The target was bacterial leucyl/phenylalanyl-tRNA--protein transferase.

Target sequence: MTIYKLDERIAFPYPEYAEEDGLLAVGGDLSMDRLLLAYENGIFPWYNEGEEILWWCPKERYIIRPDKVHISKTMKRIINSGEFKVTFNNDFYGVITSCKEIRENEEGTWITDDMRNAYLNLFNNGYASSVEVYKDEELVGGIYGVKIGKCFFGESMFSRVSNGSKMALIALCEKLEEEDFKFLDCQFHTEHLESMGGESINWNEFTGMLKY

Starting minibinder sequence: MREFRIRIRFDGQVLVYPLLLDGEDSEDNMRLILAIVRGVLRSRGIRARLRVRMKSSSGASREFDLDDEDAFERAVRFLERGGDEIDVNVRRLN

Structure prediction before any mutation:
């Protein structure tokens, strides 16, 4: 399909028009109204600092069902040890900034300053959430994402110590299960997420879950 | 509105991205084209040097190494002259 530049109107091409790799549109802005419309339709921004905004909607989605997250024997021991302290929504800025910092190598980062500001605005308006993992009062892991209804779109996670991000992911899934969330969306497959109980689902199943 | 076609060549493949952009600002259009090319390669985990051949329907063509600062300005001028085919040759670094 043909790729279009977005204008000031809060609108997207139909998600089914995305290219095979998920690329749907270019341009637009990171306003709260546009981001909310995007996530309601399974669309997300992903681009590097200094570049135009790119909007993606992969036809196959990689998700974790909250009650199916894999918790290894080792992680069960770590959880029970009390080594980590977990909070929710305590330091969203610290979590997203840590995710940004870990990706700031020679390859560039997709968590731009504009992205951080926009997602902090979503957080302040109740549309985003974070999990903080502390060891000895230091922030050593975390995950953040966007919530639309009972669907959670995982954006990024970080770890500064072994198991910090696994701890964050497990805690998030437990919270999502308690609150009857349908899925944690991970967008694309990775071996790490597969080891944590992730699975691919097709577009029809994904959009069905978004609407109900 | 102007139609563009981006072809990205790597690893024996050619990906084709048809584009419809506002024809008024060739500099902005070139930035959008490059953002798409870089985004597509990034989505596939490719780091690369890029050599771009631009062509018009009239048969004119120009070739640019995107590492050169002057190459961007020359590419923009070619878009102003009707360049609408963008053929990107990818030399992988990874």
């Amino acid at each position: 399909m043909t790729i279009y530049k977005l204008d000031e109107r809060i609108a997207f091409p139909y998600p089914e028009y995305a290219e095979e790799d998920g690329l749907l549109a270019v341009g637009g802005d990171l306003s709260m109204d546009r981001l909310l419309l995007a996530y309601e339709n399974g669309i997300f921004p992903w681009y590097n600092e200094g570049e135009e905004i790119l909007w993606w909607c992969p036809k196959e989605r990689y998700i974790i069902r909250p009650d199916k997250v894999h918790i290894s024997k080792t992680m069960k021991r770590i959880i029970n040890s009390g080594e980590f302290k977990v909070t929710f929504n305590n330091d969203f800025y610290g979590v997203i900034t840590s995710c940004k910092e870990i990706r700031e190598n020679e390859e560039g980062t997709w968590i731009t300053d504009d992205m951080r500001n926009a997602y902090l605005n979503l957080f302040n308006n109740g549309y985003a959430s974070s999990v903080e993992v502390y060891k000895d009062e230091e922030l050593v892991g975390g995950i953040y994402g966007v919530k639309i209804g009972k669907c959670f779109f995982g954006e990024s996670m970080f770890s500064r110590v072994s198991n910090g991000s696994k701890m964050a992911l497990i805690a998030l899934c437990e919270k999502l299960e308690e609150e009857d969330f349908k899925f944690l969306d991970c967008q694309f497959h990775t071996e790490h997420l597969e080891s944590m109980g992730g699975e691919s689902i097709n577009w029809n199943e994904f959009t069905g879950m978004l609407k109900y | 509105m102007r139609e563009f076609r981006i072809r990205i060549r790597f690893d024996g493949q050619v990906l084709v991205y048809p584009l419809l952009l506002d024809g008024e600002d060739s500099e902005d259009n070139m930035r959008l084209i490059l953002a798409i090319v870089r985004g597509v390669l990034r989505s596939r985990g490719i780091r690369a040097r890029l050599r771009v051949r631009m062509k018009s329907s009239s048969g004119a063509s120009r070739e640019f190494d995107l590492d050169d600062e002057d190459a961007f300005e020359r590419a923009v001028r070619f878009l102003e002259r009707g360049g609408d085919e963008i053929d990107v040759n990818v030399r992988r670094l990874n």

All structures and outcomes described here were predicted rather than measured, and real binding may differ.

Replacing D with N at position 28 of the binder seemed to matter little for predicted binding. In the first helix, D28 had formed a salt bridge with target K5 while lying near the like charge of target E52. The neutral amide made little contact with either, so the loss of an attraction may have been offset by relief from a repulsion. The starting design was retained.

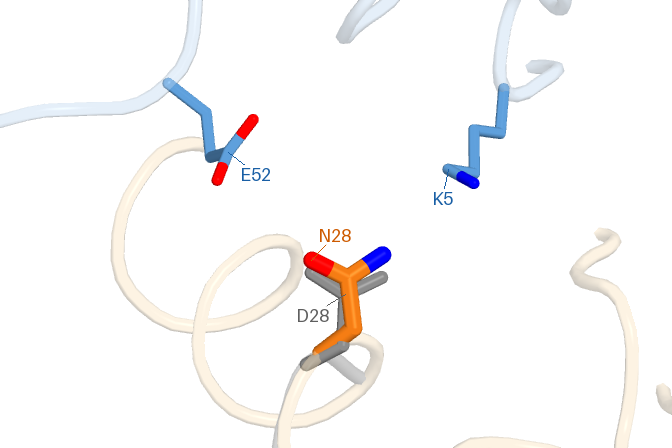
D to N at position 28, with the old side chain in gray, the new one in orange, and target K5 and E52 in blue. In every panel, a dashed line is a polar contact in that particular model; the discussion ignores those that don't recur across predictions.

R to K at position 47 was expected to leave affinity for the target essentially intact. This binder loop residue only grazed the target, at E107 as arginine and at E106 as lysine. Both side chains offered a positive charge to an acidic stretch, which probably made them interchangeable here. The replacement was not kept.

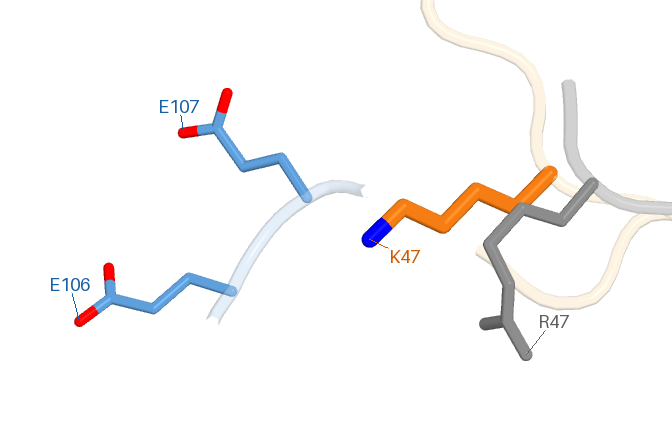
R to K at position 47, shown with target E106 and E107.

A variant combining I to Y at position 36 with R to K at position 42 was predicted to weaken binding greatly. In the binder's first helix, I36 had lain at the edge of contact with hydrophobic target residues I3, L23, V26 and L54, while R42 had rested against target N48 and paired with E51. The variant could not be placed reliably on the target and was set aside. Either the bulky phenol or the loss of the guanidinium group could have been responsible.

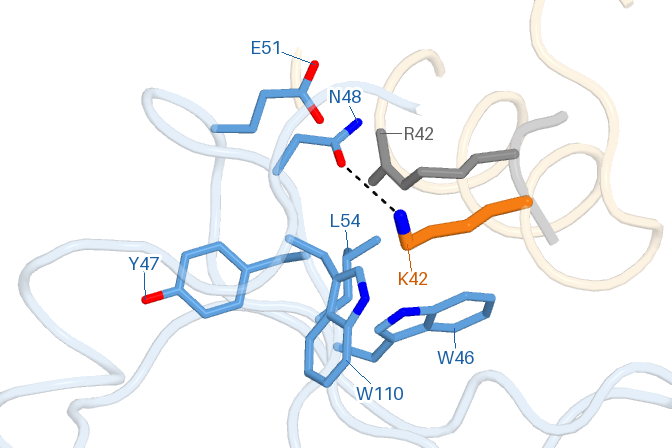
R to K at position 42, among target W46, Y47, N48, E51, L54 and W110.

Next to the best design so far, the variant with I to F at position 36 alone was modelled to bind far worse. It too lacked a dependable bound arrangement and was discarded. An aromatic ring at this position was thus sufficient for a large loss, even without a hydroxyl group, suggesting that the target's hydrophobic patch could not accommodate its size or shape.

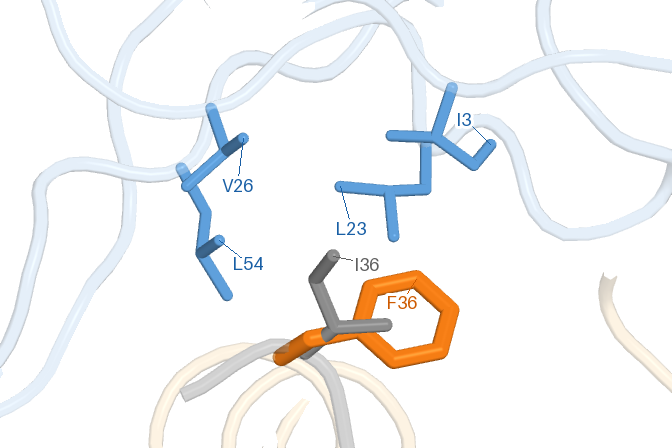
I to F at position 36, shown with target I3, L23, V26 and L54.

L to S at position 21, in the binder's second strand, appeared to help predicted binding greatly. Leucine had scarcely reached target K5, whereas serine settled against it. Binder L20 also gained a backbone hydrogen bond with K5, binder D22 a salt bridge with it, and binder Y17 packing against target D21. The smaller side chain probably let the strand lie closer to its partner in the target. This variant became the best design so far.

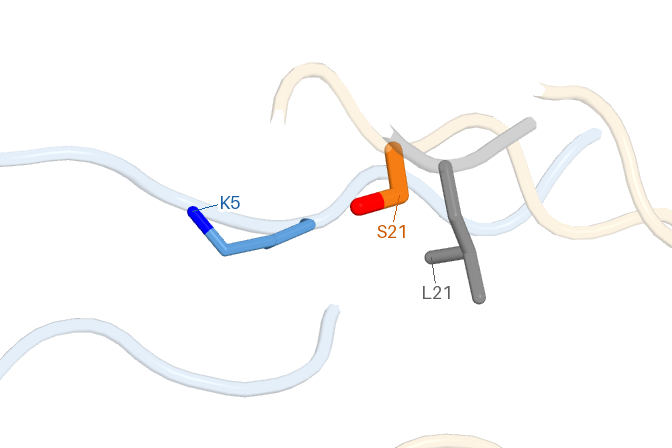
L to S at position 21, beside target K5.

V to M at position 40 was expected to lower affinity sharply. From the binder's first helix, valine had made marginal contact with target D21, L23 and W56, and methionine remained near only D21. The longer side chain may have fitted poorly in a space suited to a compact one, although such light contacts did not fully explain the loss. Valine was retained.

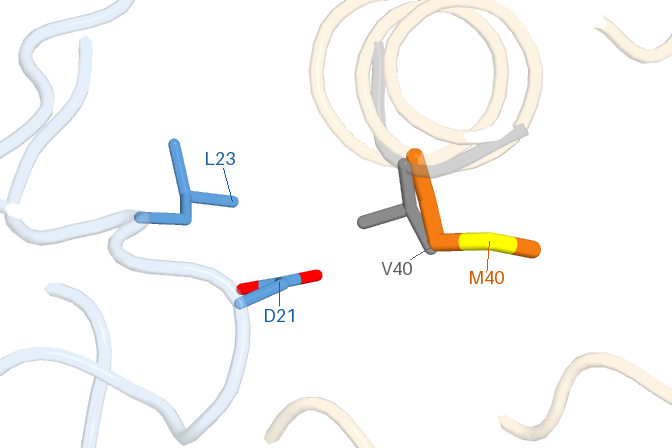
V to M at position 40, shown with target D21 and L23.

The prediction for D to W at position 22 was much weaker binding. This binder loop aspartate had formed a salt bridge with target K5, despite the nearby negative charge of target D7. Tryptophan merely brushed K5, and binder I36 lost its packing against target V26. The charge pair was apparently worth more than any relief from repulsion, and aspartate stayed.

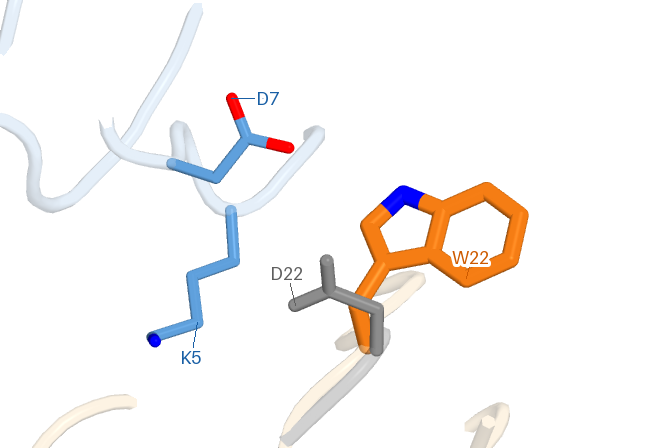
D to W at position 22, shown with target K5 and D7.

Compared with the best design so far, the variant with G to Y at position 23 was computed to bind about equally well. Tyrosine in this binder loop lay against target K5, which glycine had hardly touched, and binder R38 gained a salt bridge with target E51. However, binder S21 lost its own packing against K5, so the changes may have cancelled. The replacement was not carried forward.

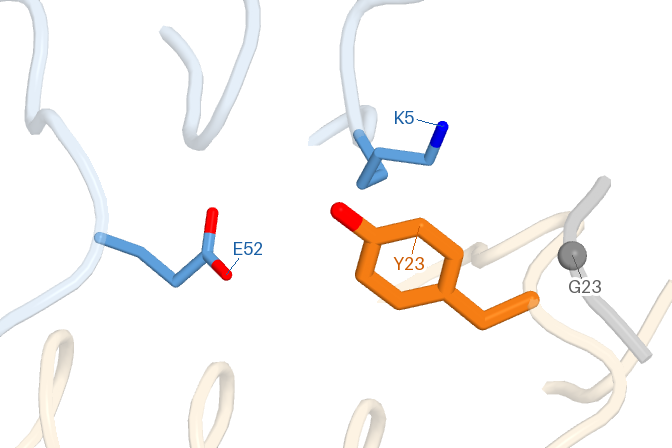
G to Y at position 23, shown with target K5 and E52.

Together, R to E at position 38 and R to K at position 47 seemed to hurt predicted binding severely. Binder R38 had leaned on target E51 from the first helix, and glutamate put a like charge there instead. At position 47, lysine kept the salt bridge that arginine by then made with target E107, but not the packing. Binder I36 also lost packing against target I3 and V26. Charge repulsion was the likelier cause, since the lysine had been tolerated earlier, but the glutamate was not tested alone. Neither was kept.

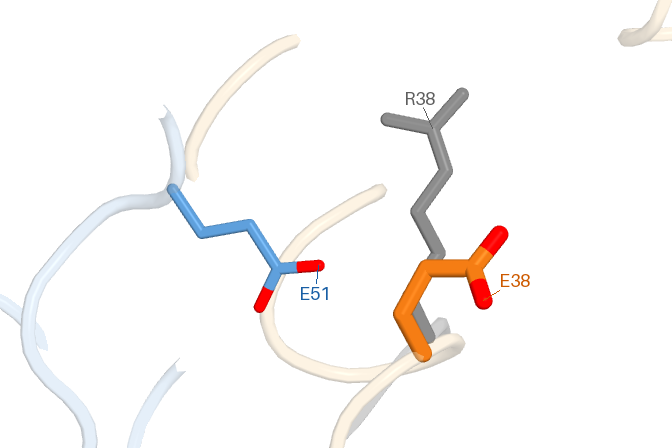
R to E at position 38, beside target E51.

S to R at position 43 was expected to raise affinity for the target. From the binder's first helix, serine had already contacted target W46 and W56. Arginine preserved those contacts, extended to target F188 and donated a hydrogen bond to the backbone of target D21. Its length and flat, charged tip plausibly suited this aromatic cluster. Binder R42 and R44 also gained packing against target W46 and D21, respectively, and the replacement was carried forward.

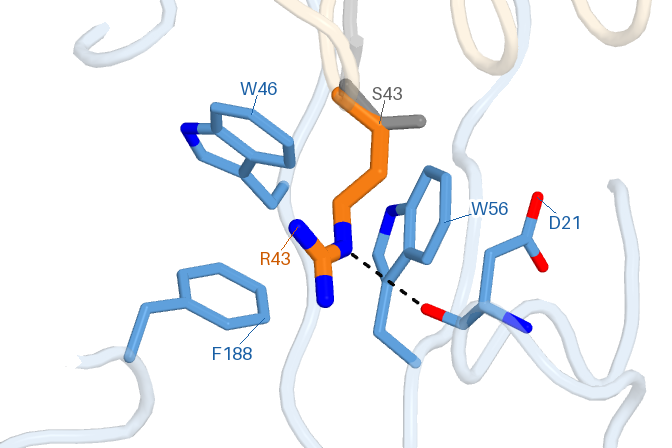
S to R at position 43, among target D21, W46, W56 and F188.

A to Y at position 35 was predicted to weaken binding drastically. The binder's alanine had sat directly against target E52, and with tyrosine no trustworthy complex emerged. Where a methyl group already reached the target, a large ring probably left the helix too little room to approach. Alanine was retained.

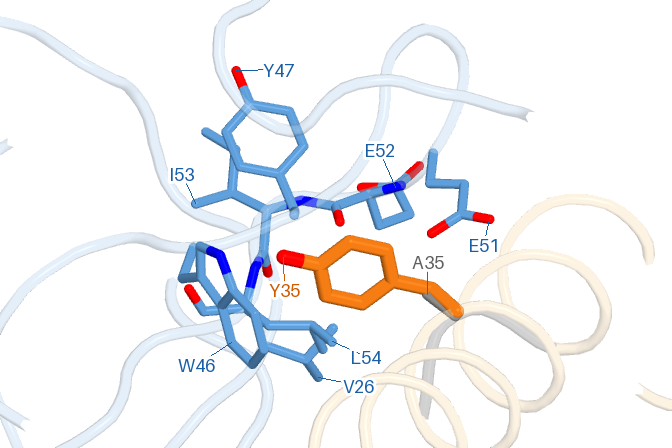
A to Y at position 35, with the variant laid onto the earlier design's pose near target V26, W46, Y47, E51, E52, I53 and L54.

Relative to the best design so far, a variant with G to S at position 23 and R to K at position 38 was modelled to bind better. Serine added contact between the binder loop and target K5, while lysine maintained both the packing and the positive charge beside target E51. Contact with K5 had brought no benefit with tyrosine at position 23, though serine achieved it without costing binder S21 its own. The contributions could not be separated, and both replacements were kept.

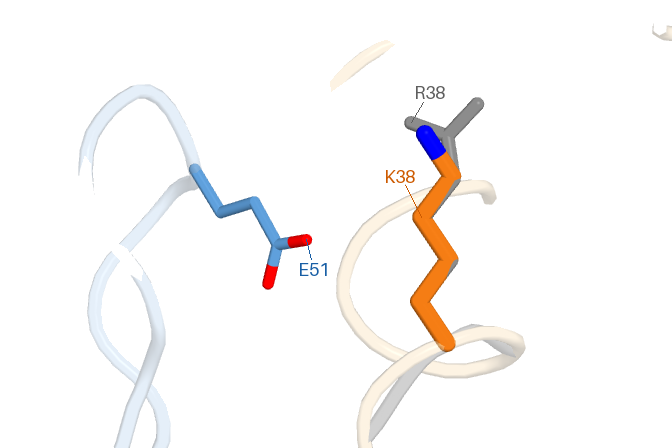
R to K at position 38, beside target E51.

L to M at position 32 appeared to make little difference to computed binding. Both side chains reached from the binder's first helix to target K5, V26 and E52. Their similar size and hydrophobic character presumably allowed them to cover the same surface, and leucine remained in place.

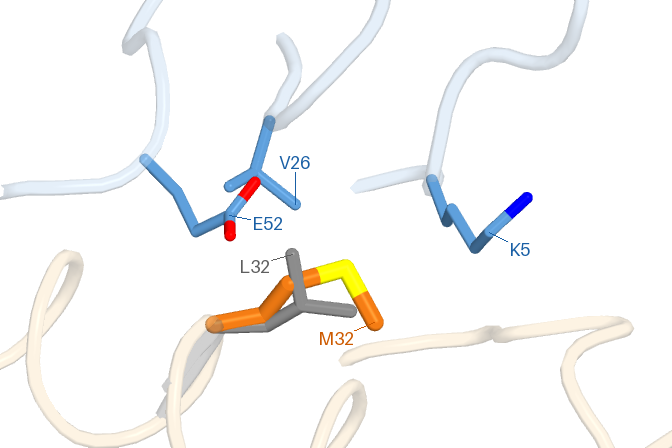
L to M at position 32, shown with target K5, V26 and E52.

L to M at position 19 was expected to lower affinity. The residue, in the binder's second strand, still lay against target I3, but packing was lost between binder P18 and target T2 and between binder K38 and target E51. Branched leucine may have seated the strand more precisely than flexible methionine did. The replacement was dropped.

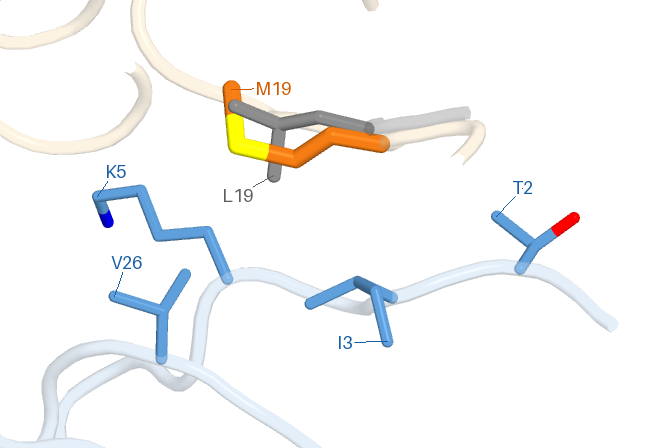
L to M at position 19, shown with target T2, I3, K5 and V26.

For L to R at position 19, the prediction was far weaker binding. Leucine's hydrophobic contact with target I3 had no clear counterpart, because the variant's placement on the target was too uncertain. A long, charged side chain would probably be costly to bury there. Taken with the methionine result, this suggested that both shape and nonpolar character mattered, and leucine stayed.

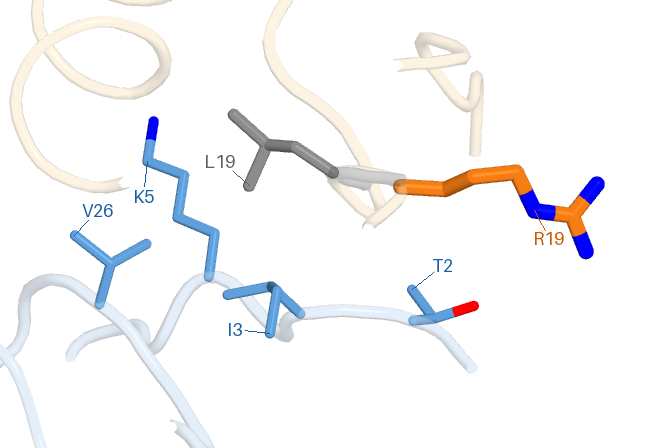
L to R at position 19, shown with target T2, I3, K5 and V26.

Set against the best design so far, the variant with V to T at position 16 was predicted to bind better. Both residues, in the binder's second strand, only skirted target E19, so the contacts did not explain the gain. Threonine has valine's strand-favoring branched shape, and its hydroxyl may have suited the margin of the interface. The replacement was kept.

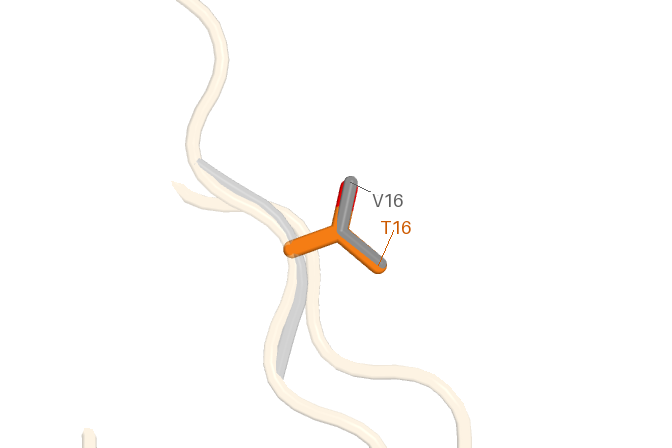
V to T at position 16, with no target residue close enough to be drawn.

L to P at position 32 seemed to leave predicted binding much as it was. Although proline often disrupts helices, it maintained the contacts with target K5, V26 and E52. The salt bridge to K5 passed from binder D22 to D28, binder S23 lost its packing against K5, and binder R31 gained contact with target E52. These shifts may have balanced one another, and the replacement was not adopted.

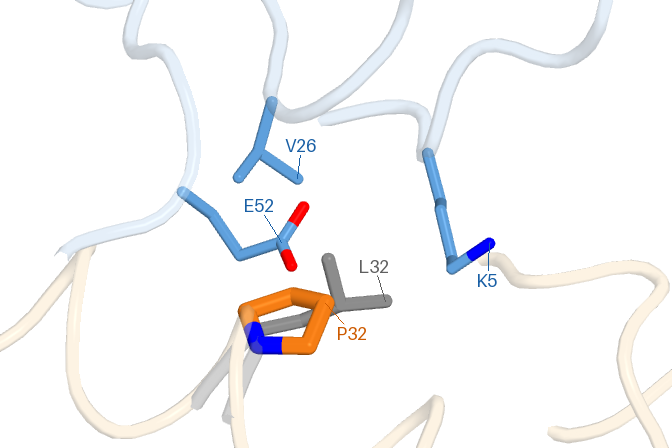
L to P at position 32, shown with target K5, V26 and E52.

The best design overall carried V to T at position 16, L to S at position 21, G to S at position 23, R to K at position 38 and S to R at position 43. It was predicted to bind far better than the starting design, with a confidently modelled interface.

Final minibinder sequence: MREFRIRIRFDGQVLTYPLLSDSEDSEDNMRLILAIVKGVLRRRGIRARLRVRMKSSSGASREFDLDDEDAFERAVRFLERGGDEIDVNVRRLN

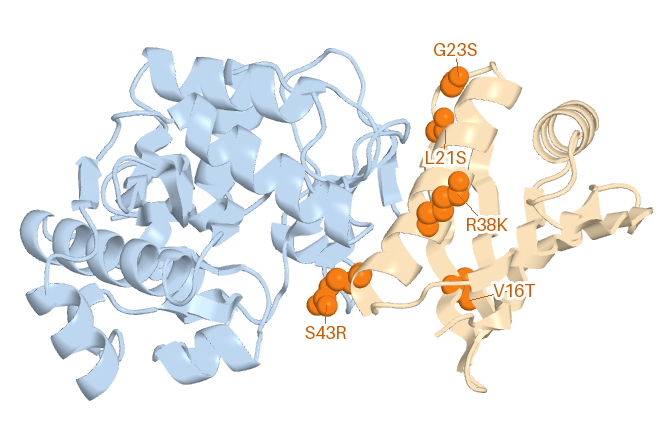
The whole final complex, with the target in pale blue, the binder in pale orange, and the side chains that differ from the start as orange spheres.

Overall, the predictions favored a binder that paired a strand with the target's N-terminal strand and laid a helix over the adjoining surface. Binder P18 and L20 supplied backbone hydrogen bonds to the target's I3 to K5 segment, supported by binder Y17 against target E19, D21 and L23. Along this part of the binder, the preferred side chains were threonine at position 16, leucine at 19 against target I3, and a small serine at 21. An acidic partner for target K5, provided by binder D22, also appeared valuable.

On the binder's helix, the predictions favored compact nonpolar residues at positions 35, 36 and 40, and arginine at 43 to reach target W46, W56 and F188. Basic side chains complemented the acidic surface, with binder K38 and R42 facing target E51, binder R44 facing target D21, and binder loop residue R47 facing target E107. Lysine at 38 and serine at 23 were favored as a pair, while position 32 tolerated leucine, methionine or proline. The features to avoid, according to the predictions, were aromatic rings at binder positions 22, 35 and 36, methionine at 19 or 40, arginine at 19 and, probably, a negative charge opposite target E51.